User: The target is bacterial large ribosomal subunit protein uL24.

Target sequence: MAGLKRIRKNDEVIVIAGRDRGKRGRVTLVDAERNRVVIEGVNLVKRHTKPNPQKQVQGGIVEQEAAIHASNVMLVDPVSGKRTRVGMRTESDGRKVRVSRRKDGGVIDK

Starting minibinder: SDEAEVERLEAKSSTAQIDILDLLFAGRLDEALREAQALVREFERDVRDARGKPRMQRDLEEILAEIERLEQMVREAMQ

In silico complex, binder last:
């Protein structure tokens, strides 16, 4: 719906539910079809990487951010620095911008 | 119009949800729960009032689901 569908790559977000609740980070990927996002430093999972001698890659365990459902995150309002939901406003030039629903918030897009 | 009414209700819900989340993160769990429950009841009525308008009803049901998820989040924090 409105707030969840307005998350974009490079947005600052806060996790509001689950094991990573309270963590902040920048969105690195948005999967709109599955309503999921990848956030720096959030939902780290371990993967085994296989050795690849041709590329001189030694096997091992690496941590990678896995996607989380977008319903578990909220945008950070840059004016207040707090979590918010957003609405849309049409500017005089016809451009649509995201605005914070917080009373002490501002425009998300510049 | 129905679209304008949905937008008004969405904005109202968004403001109320922010207030509830602020209470939750401040540790004011009883207040957060009461506000979430009141908002659920309000939107349940709004969904019922949209009976006969399937597009509007579907949009409001999505908002209601968001509110119910927030209520559940507060309940989990209380455990």
């Amino acid at each position: 719906m409105a707030g969840l569908k307005r998350i974009r790559k490079n947005d600052e977000v806060i996790v509001i539910a689950g094991r990573d609740r309270g963590k902040r980070g920048r969105v690195t990927l948005v999967d709109a079809e599955r309503n999921r996002v990848v956030i720096e430093g959030v939902n780290l999972v371990k993967r085994h990487t296989k050795p690849n001698p041709q590329k001189q890659v030694q096997g091992g365990i690496v941590e990678q951010e896995a996607a989380i459902h977008a319903s578990n995150v909220m945008l950070v309002d840059p004016v207040s620095g707090k979590r918010t939901r957003v609405g849309m406003r049409t500017e005089s030039d016809g451009r649509k911008v995201r605005v914070s629903r917080r009373k002490d918030g501002g425009v998300i897009d510049k | 119009s129905d679209e304008a009414e949905v937008e008004r209700l969405e904005a109202k819900s968004s403001t109320a949800q922010i207030d509830i989340l602020d209470l939750l993160f401040a540790g004011r769990l009883d207040e957060a729960l009461r506000e979430a429950q009141a908002l659920v009841r309000e939107f349940e009525r709004d969904v019922r009032d949209a009976r006969g308008k399937p597009r509007m009803q579907r949009d409001l049901e999505e908002i209601l689901a968001e509110i119910e998820r927030l209520e559940q989040m507060v309940r989990e924090a209380m455990q």

Advisor: All the structures and effects discussed here come from computation, not from experiment.

User: The first step combines Ile18→Lys and Phe25→Glu. Is this variant a tighter or a looser binder?

Advisor: Looser, by prediction. In the binder's first helix, Ile18 rests against target Thr84, Arg85, Arg101 and Arg102, and Phe25 against target Ile16, Arg21 and Arg83. The variant cannot be placed reliably on the target. Arginines have hydrocarbon stems that probably welcome these nonpolar partners, though the two mutations cannot be judged separately. The starting design remains the parent sequence, on which the next step builds.

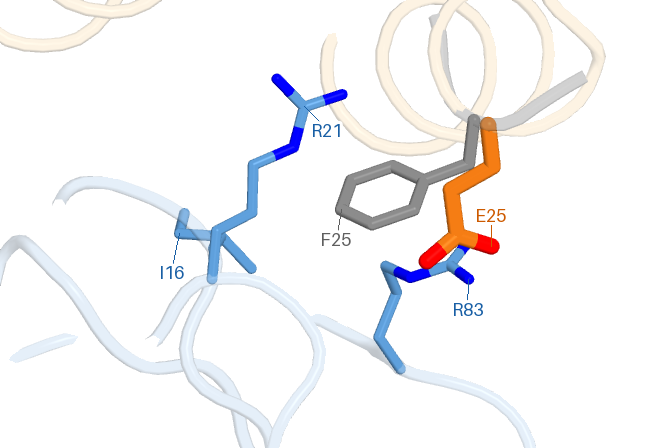
Phe25→Glu overlaid on the parent's pose, with the old side chain gray, the new one orange, and target Ile16, Arg21 and Arg83 blue. Throughout, dashed lines are the polar contacts of just the one model drawn; the description keeps to bonds found in a majority of the models.

User: Is Ile18→His with Glu62→Phe predicted to be an improvement?

Advisor: No, a step backward, with no dependable binding arrangement. Histidine puts a polar ring where Ile18 fits among the target's arginines, while Glu62, in the binder's third helix, only grazes target Met1. That makes position 18 the likelier cause, although this step does not isolate it.

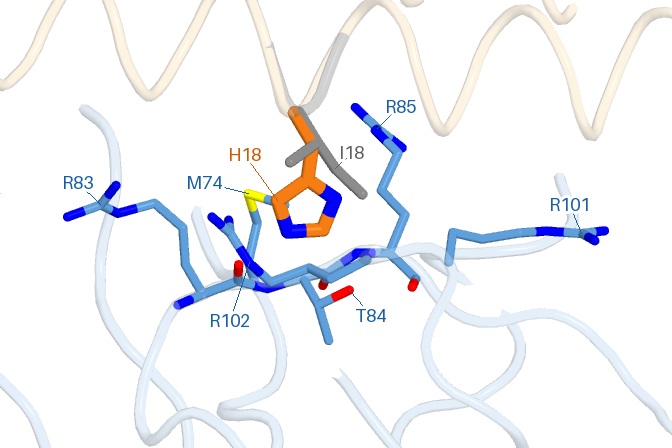
Ile18→His overlaid on the parent's pose, near target Thr84, Arg85, Arg101 and Arg102.

User: Does Ser14→Asp with Leu24→His improve affinity?

Advisor: Yes, predicted affinity improves greatly. Both sit in the first helix. Asp14 keeps serine's packing against target Arg85 and Arg101 and adds salt bridges to both. His24 lies against target Arg21 and hydrogen-bonds to it, where leucine hardly reached. Either mutation or both may supply the gain, which comes despite binder Glu10 losing its salt bridge to target Arg101 and binder Gln17 its hydrogen bond to target Arg85. This becomes the parent sequence.

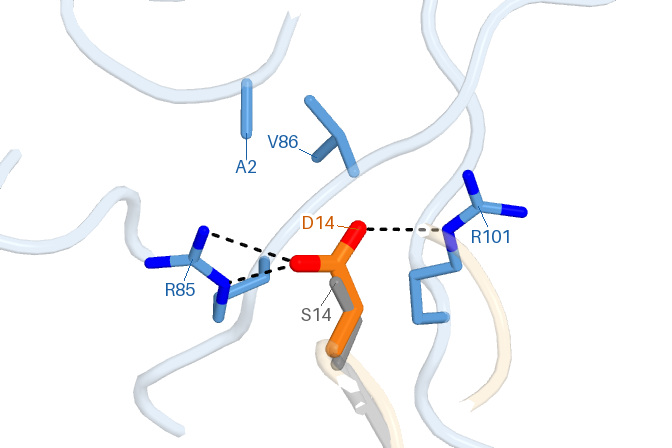
Ser14→Asp with target Ala2, Arg85, Val86 and Arg101.

User: Is Met73→Gln expected to keep, gain or lose binding?

Advisor: It is expected to lose binding. Both side chains reach from the third helix to target Ala17, so no missing contact explains the result. A polar amide may simply suit that nonpolar spot less well. Met73 stays.

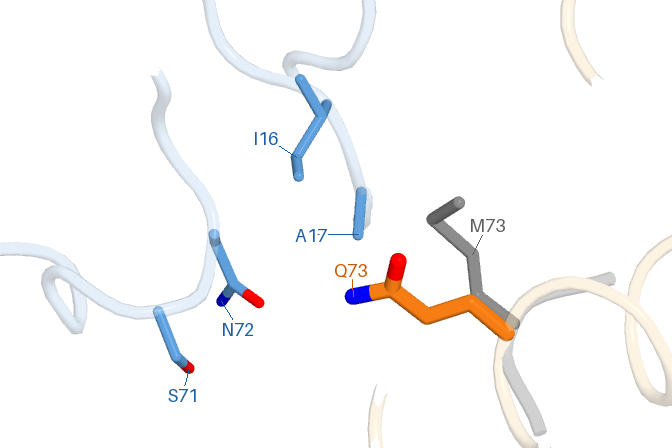
Met73→Gln with target Ile16, Ala17, Ser71 and Asn72.

User: Relative to the parent sequence, is Phe25→Met tighter or looser?

Advisor: Far looser in the model. Phe25 covers target Ile16, Arg21 and Arg83, and with methionine the binder finds no convincing position. Nonpolar character alone seems insufficient here, and the broad, rigid ring probably matters.

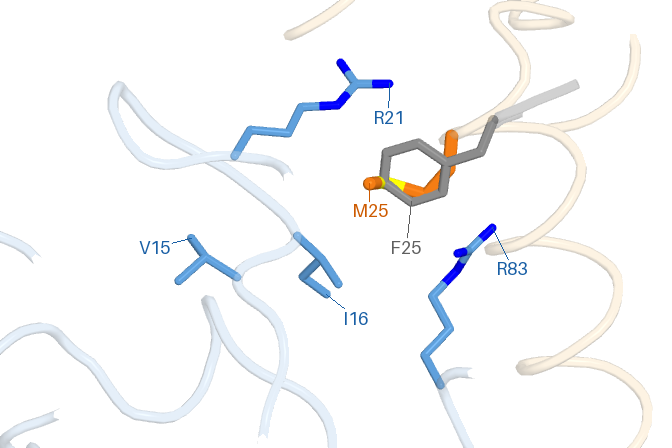
Phe25→Met with target Val15, Ile16, Arg21 and Arg83.

User: Is Ala11→Asp an improvement?

Advisor: No, it is predicted to be a large step backward. Ala11, in the first helix, just brushes target Arg101, and the variant's placement is uncertain. An acid near an arginine looks attractive, so the contacts do not account for this loss.

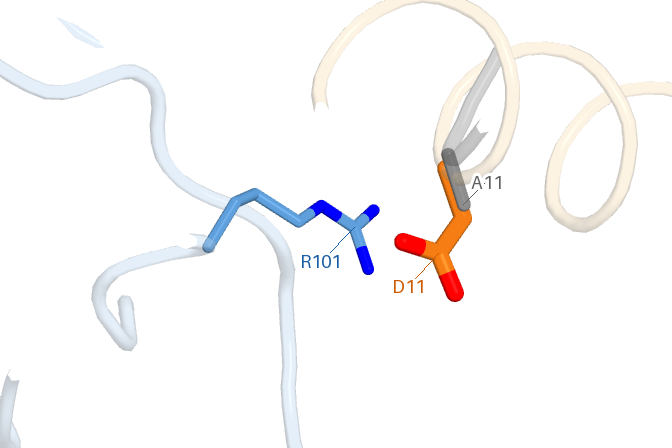
Ala11→Asp with target Arg101.

User: Do Glu62→Leu and Glu66→Gln together improve affinity?

Advisor: No, computed affinity drops sharply. In the third helix, Glu66 forms a salt bridge with target Arg85 and Glu62 skims target Met1, but neither replacement holds a consistent contact. The binder shifts, losing Asp14's salt bridge and Gln17's packing with target Arg85, along with Phe25's contact with target Ile16.

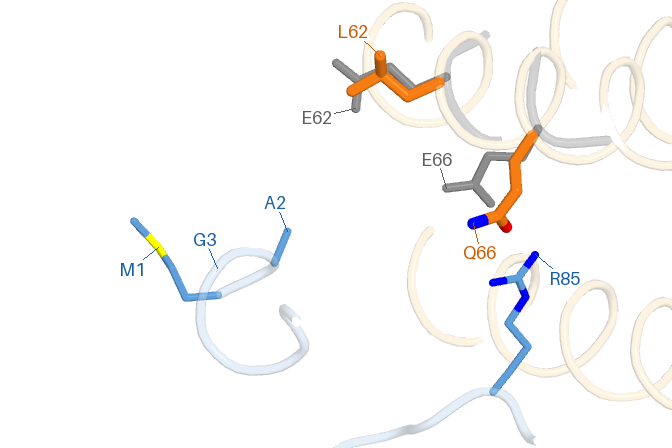
Glu62→Leu and Glu66→Gln with target Met1, Ala2, Gly3 and Arg85.

User: Does Glu66→Gln alone keep, gain or lose binding?

Advisor: It is predicted to lose a great deal. Glutamine still touches target Arg85 but cannot form the salt bridge. The binder again moves, and its Asp14 also loses the bridge to that arginine. Since glutamine is about the size of glutamate, the charge appears to be what counts.

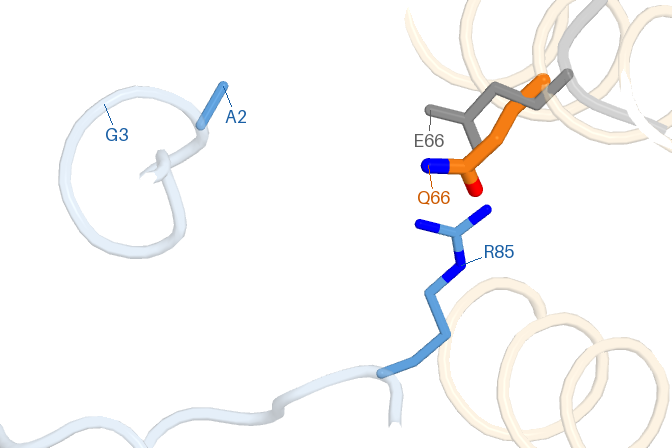
Glu66→Gln with target Ala2, Gly3 and Arg85.

User: Is Asp14→Asn tighter or looser?

Advisor: Much looser, as modelled. The salt bridges to target Arg85 and Arg101 vanish and the binder docks differently, with Asn14 against target Leu29 and Val30, hydrogen-bonded to the latter's backbone. This suggests that aspartate's charge helps hold the binder at its site.

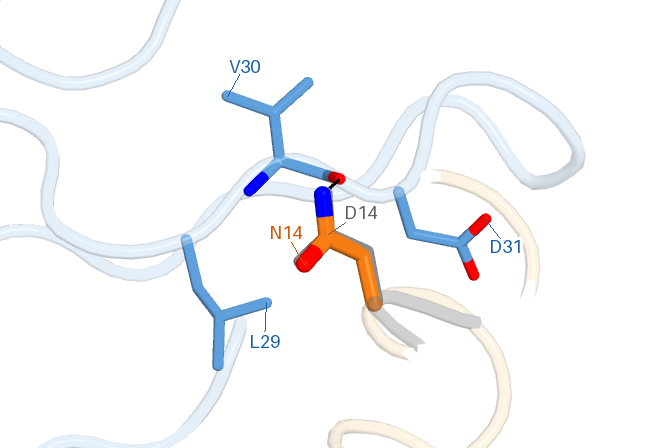
Asp14→Asn with the parent binder overlaid on the variant's pose, near target Leu29, Val30 and Asp31.

User: Is Arg69→Ser predicted to improve on the parent sequence?

Advisor: No, it is a major setback, leaving no trustworthy docking. Arg69, in the third helix, makes only glancing contact with target Ser71, too little to explain an effect this large.

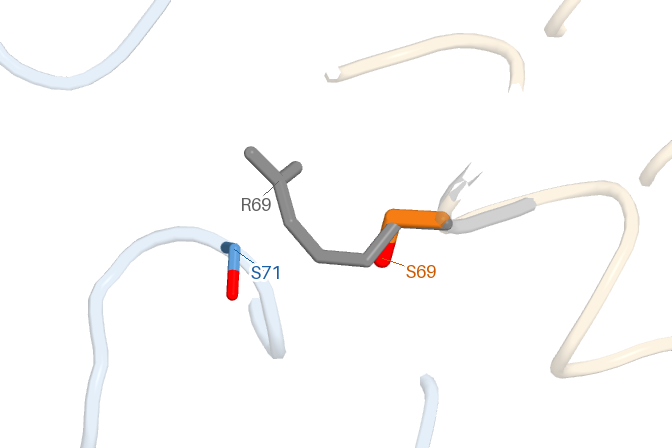
Arg69→Ser overlaid on the parent's pose, near target Ser71.

User: Does His24→Glu improve affinity?

Advisor: No, predicted affinity falls steeply. His24 both packs against target Arg21 and hydrogen-bonds to it, whereas the glutamate variant has no well-defined placement. An opposite charge apparently cannot replace a ring lying against this arginine.

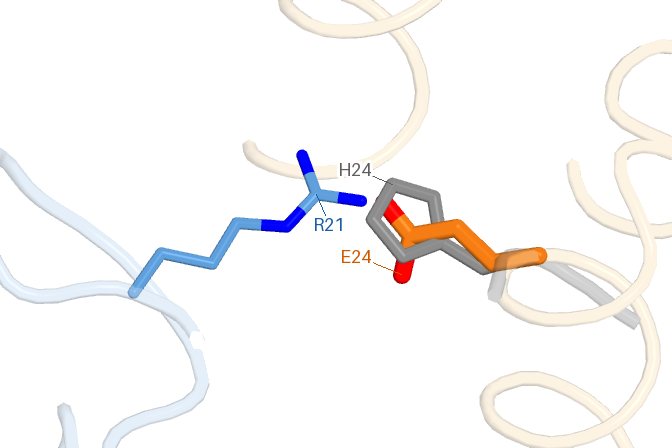
His24→Glu overlaid on the parent's pose, near target Arg21.

User: Should Glu10→Trp keep, gain or lose binding?

Advisor: A heavy loss is expected. In the parent sequence, Glu10 of the first helix sits against target Ala2 and hydrogen-bonds to its backbone. With tryptophan, no reliable complex emerges, perhaps because the bulky ring fits poorly beside the target's N terminus.

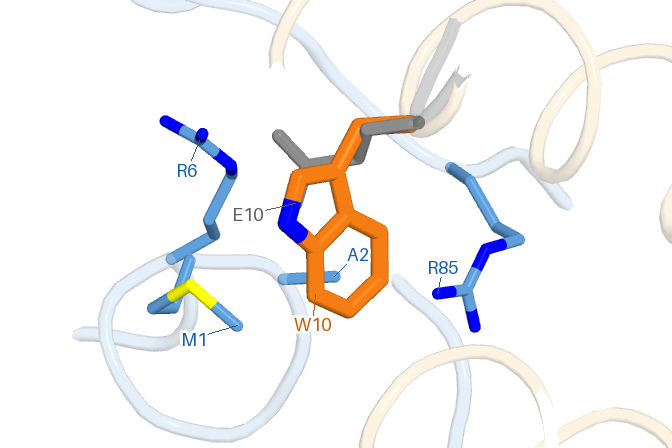
Glu10→Trp overlaid on the parent's pose, near target Met1, Ala2, Arg6 and Arg85.

User: Is Asp14→Glu with Glu66→His tighter or looser?

Advisor: Far looser by prediction, and the binder's position becomes unclear. Binder Asp14 bridges to target Arg85 and Arg101, and binder Glu66 to the same Arg85. Lengthening one acid and removing the other plausibly upsets this shared arrangement, but their separate effects are unresolved here.

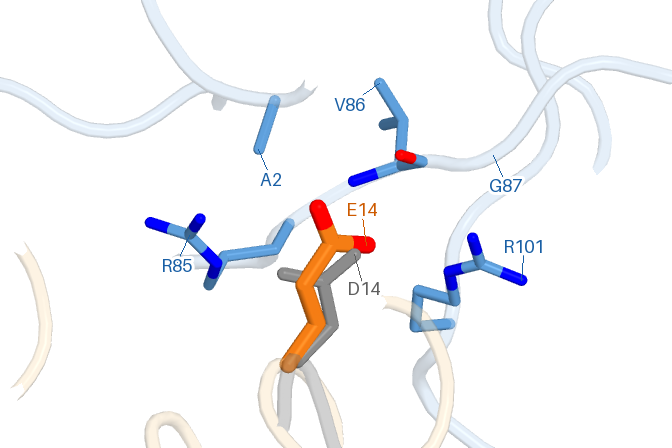
Asp14→Glu overlaid on the parent's pose, near target Arg85, Val86 and Arg101.

User: Is Leu21→Val an improvement?

Advisor: Yes, a predicted improvement. Valine keeps this first-helix position against target Ile16 and Met74, while binder Phe25 gains contact with target Gly22 and binder Met73 with target Ile16. The shorter side chain may let its neighbors settle closer. Val21 joins the parent sequence.

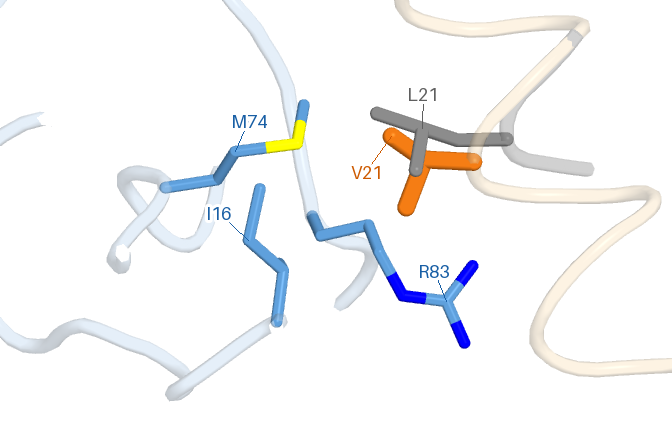
Leu21→Val with target Ile16, Met74 and Arg83.

User: Does His24→Tyr improve affinity?

Advisor: Yes, modelled affinity improves. Tyrosine retains the packing and hydrogen bond with target Arg21, and its larger ring may cover that side chain better. Farther along the helix, binder Ala11 now packs against target Arg101, and binder Thr15 hydrogen-bonds to that residue's backbone. Tyr24 is carried forward.

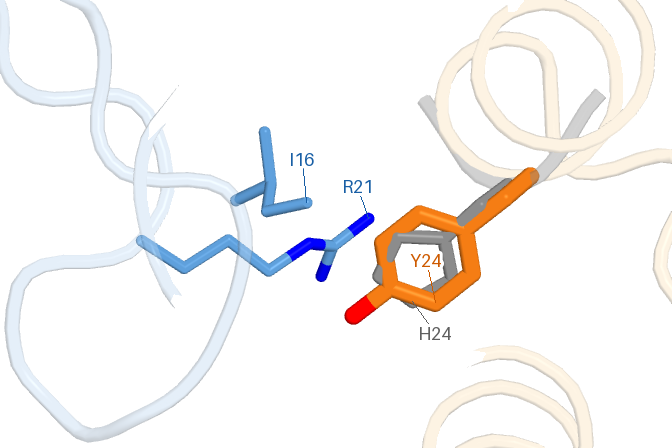
His24→Tyr with target Ile16 and Arg21.

User: Is Ile18→Gln expected to keep, gain or lose binding?

Advisor: It is expected to lose substantially. Ile18 nestles among target Thr84, Arg85, Arg101 and Arg102, and the glutamine variant cannot be docked with confidence. This single mutation suggests that the site wants a nonpolar side chain despite the surrounding charges, consistent with the earlier lysine and histidine variants.

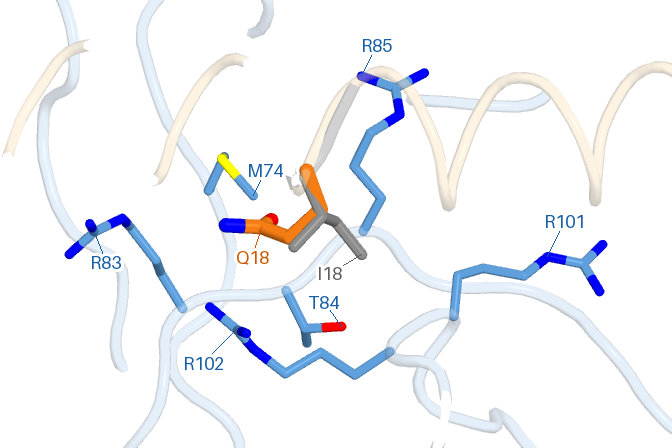
Ile18→Gln overlaid on the parent's pose, near target Thr84, Arg85, Arg101 and Arg102.

User: Is Thr15→Ile tighter or looser?

Advisor: Neither; predicted affinity roughly matches the parent sequence. Without threonine's hydroxyl, the hydrogen bond to the backbone of target Arg101 gives way to a faint touch, and binder Ala11 loses its packing there. New contacts may compensate: binder Val21 meets target Arg83, and binder Arg69 packs and hydrogen-bonds with target Ser71. Thr15 stays.

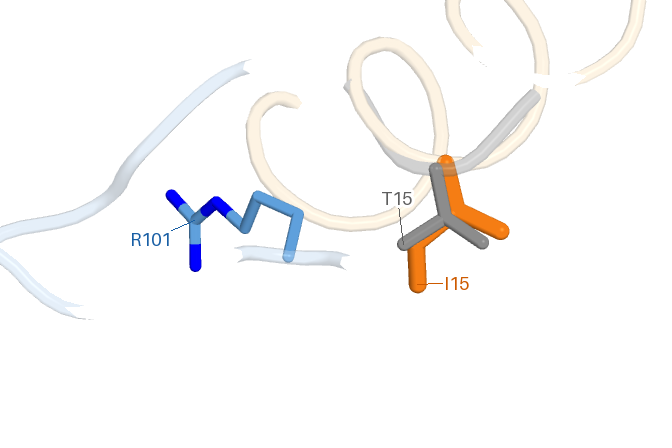
Thr15→Ile with target Arg101.

User: Is the reversal Val21→Leu an improvement now that Tyr24 is present?

Advisor: No, the prediction is a step backward. Leucine keeps contact with target Met74 but loses target Ile16. Binder Ala11 and Thr15 lose their hold on target Arg101, and binder Gln17 its hydrogen bond to target Arg85, which the parent had regained. A new salt bridge from binder Glu10 to target Lys5 evidently does not make up for this, so valine stays.

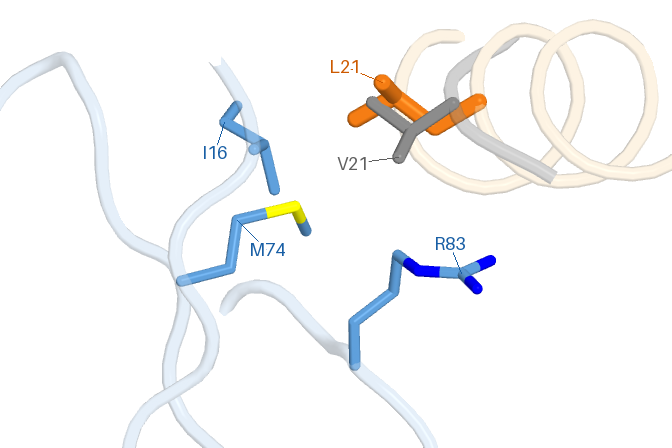
Val21→Leu with target Ile16, Met74 and Arg83.

User: Does Glu10→Gln with Asp14→Glu improve affinity?

Advisor: No, computed affinity drops a long way. Gln10 rests on target Ala2, where Glu10 only brushed target Ala2, Arg6 and Arg101. Glu14 still packs against target Arg85 and Arg101, but trades the salt bridge with Arg85 for one with target Arg6. Arg85 also loses its packing with binder Gln17 and its bridge to binder Glu66. The longer acid may disturb this network, though neither mutation is tested alone.

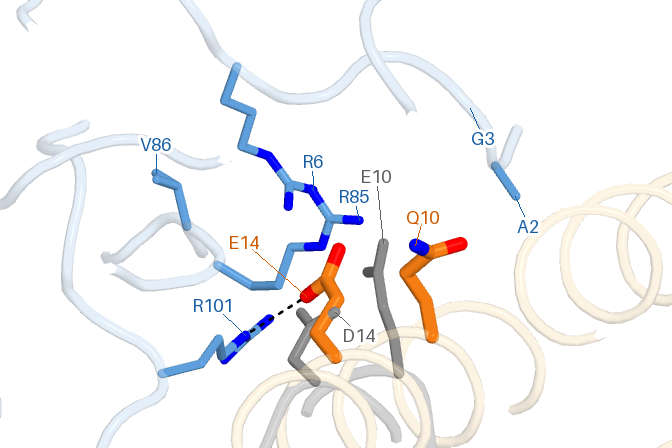
Glu10→Gln and Asp14→Glu with target Ala2, Arg6, Arg85 and Arg101.

User: Which design is best overall?

Advisor: The one carrying Ser14→Asp, Leu21→Val and Leu24→Tyr, the last reached by way of histidine. It is predicted to bind far better than the starting design, with a confidently modelled interface.

Final sequence: SDEAEVERLEAKSDTAQIDIVDLYFAGRLDEALREAQALVREFERDVRDARGKPRMQRDLEEILAEIERLEQMVREAMQ

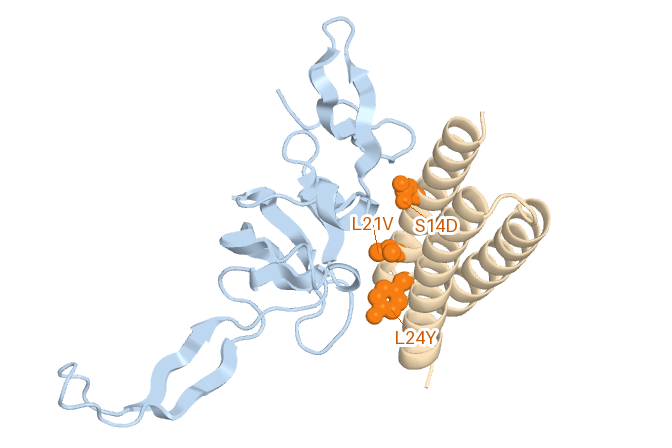
The whole final complex, with the target pale blue, the binder pale orange, and side chains that differ from the start as orange spheres.

User: What does this target want from a binder?

Advisor: The predictions favor precisely placed acids facing its arginines. Binder Asp14 pairs with target Arg85 and Arg101, and binder Glu66 with Arg85, and turning either acid into its amide is very costly. Binder Asp22 bridges to target Arg83 and Arg102, and binder Gln17 hydrogen-bonds to target Arg85, though neither position is varied.

They also favor nonpolar packing beside those charges. On the binder, that means Ile18 among the arginine stems, a compact Val21 against target Ile16 and Met74, the Phe25 ring over target Ile16, Arg21 and Arg83, and Met73 against target Ile16 and Ala17. Binder position 24 does best with a ring that can hydrogen-bond to target Arg21, tyrosine ahead of histidine, while position 15 accepts threonine or isoleucine.

The models argue against polar replacements at binder positions 18 and 73, losing the ring at 25, tryptophan at 10, serine at 69 and, less certainly, a longer acid at 14. They also discourage adding an acid merely because an arginine is nearby, since aspartate at 11 and glutamate at 24 both sharply weaken predicted binding.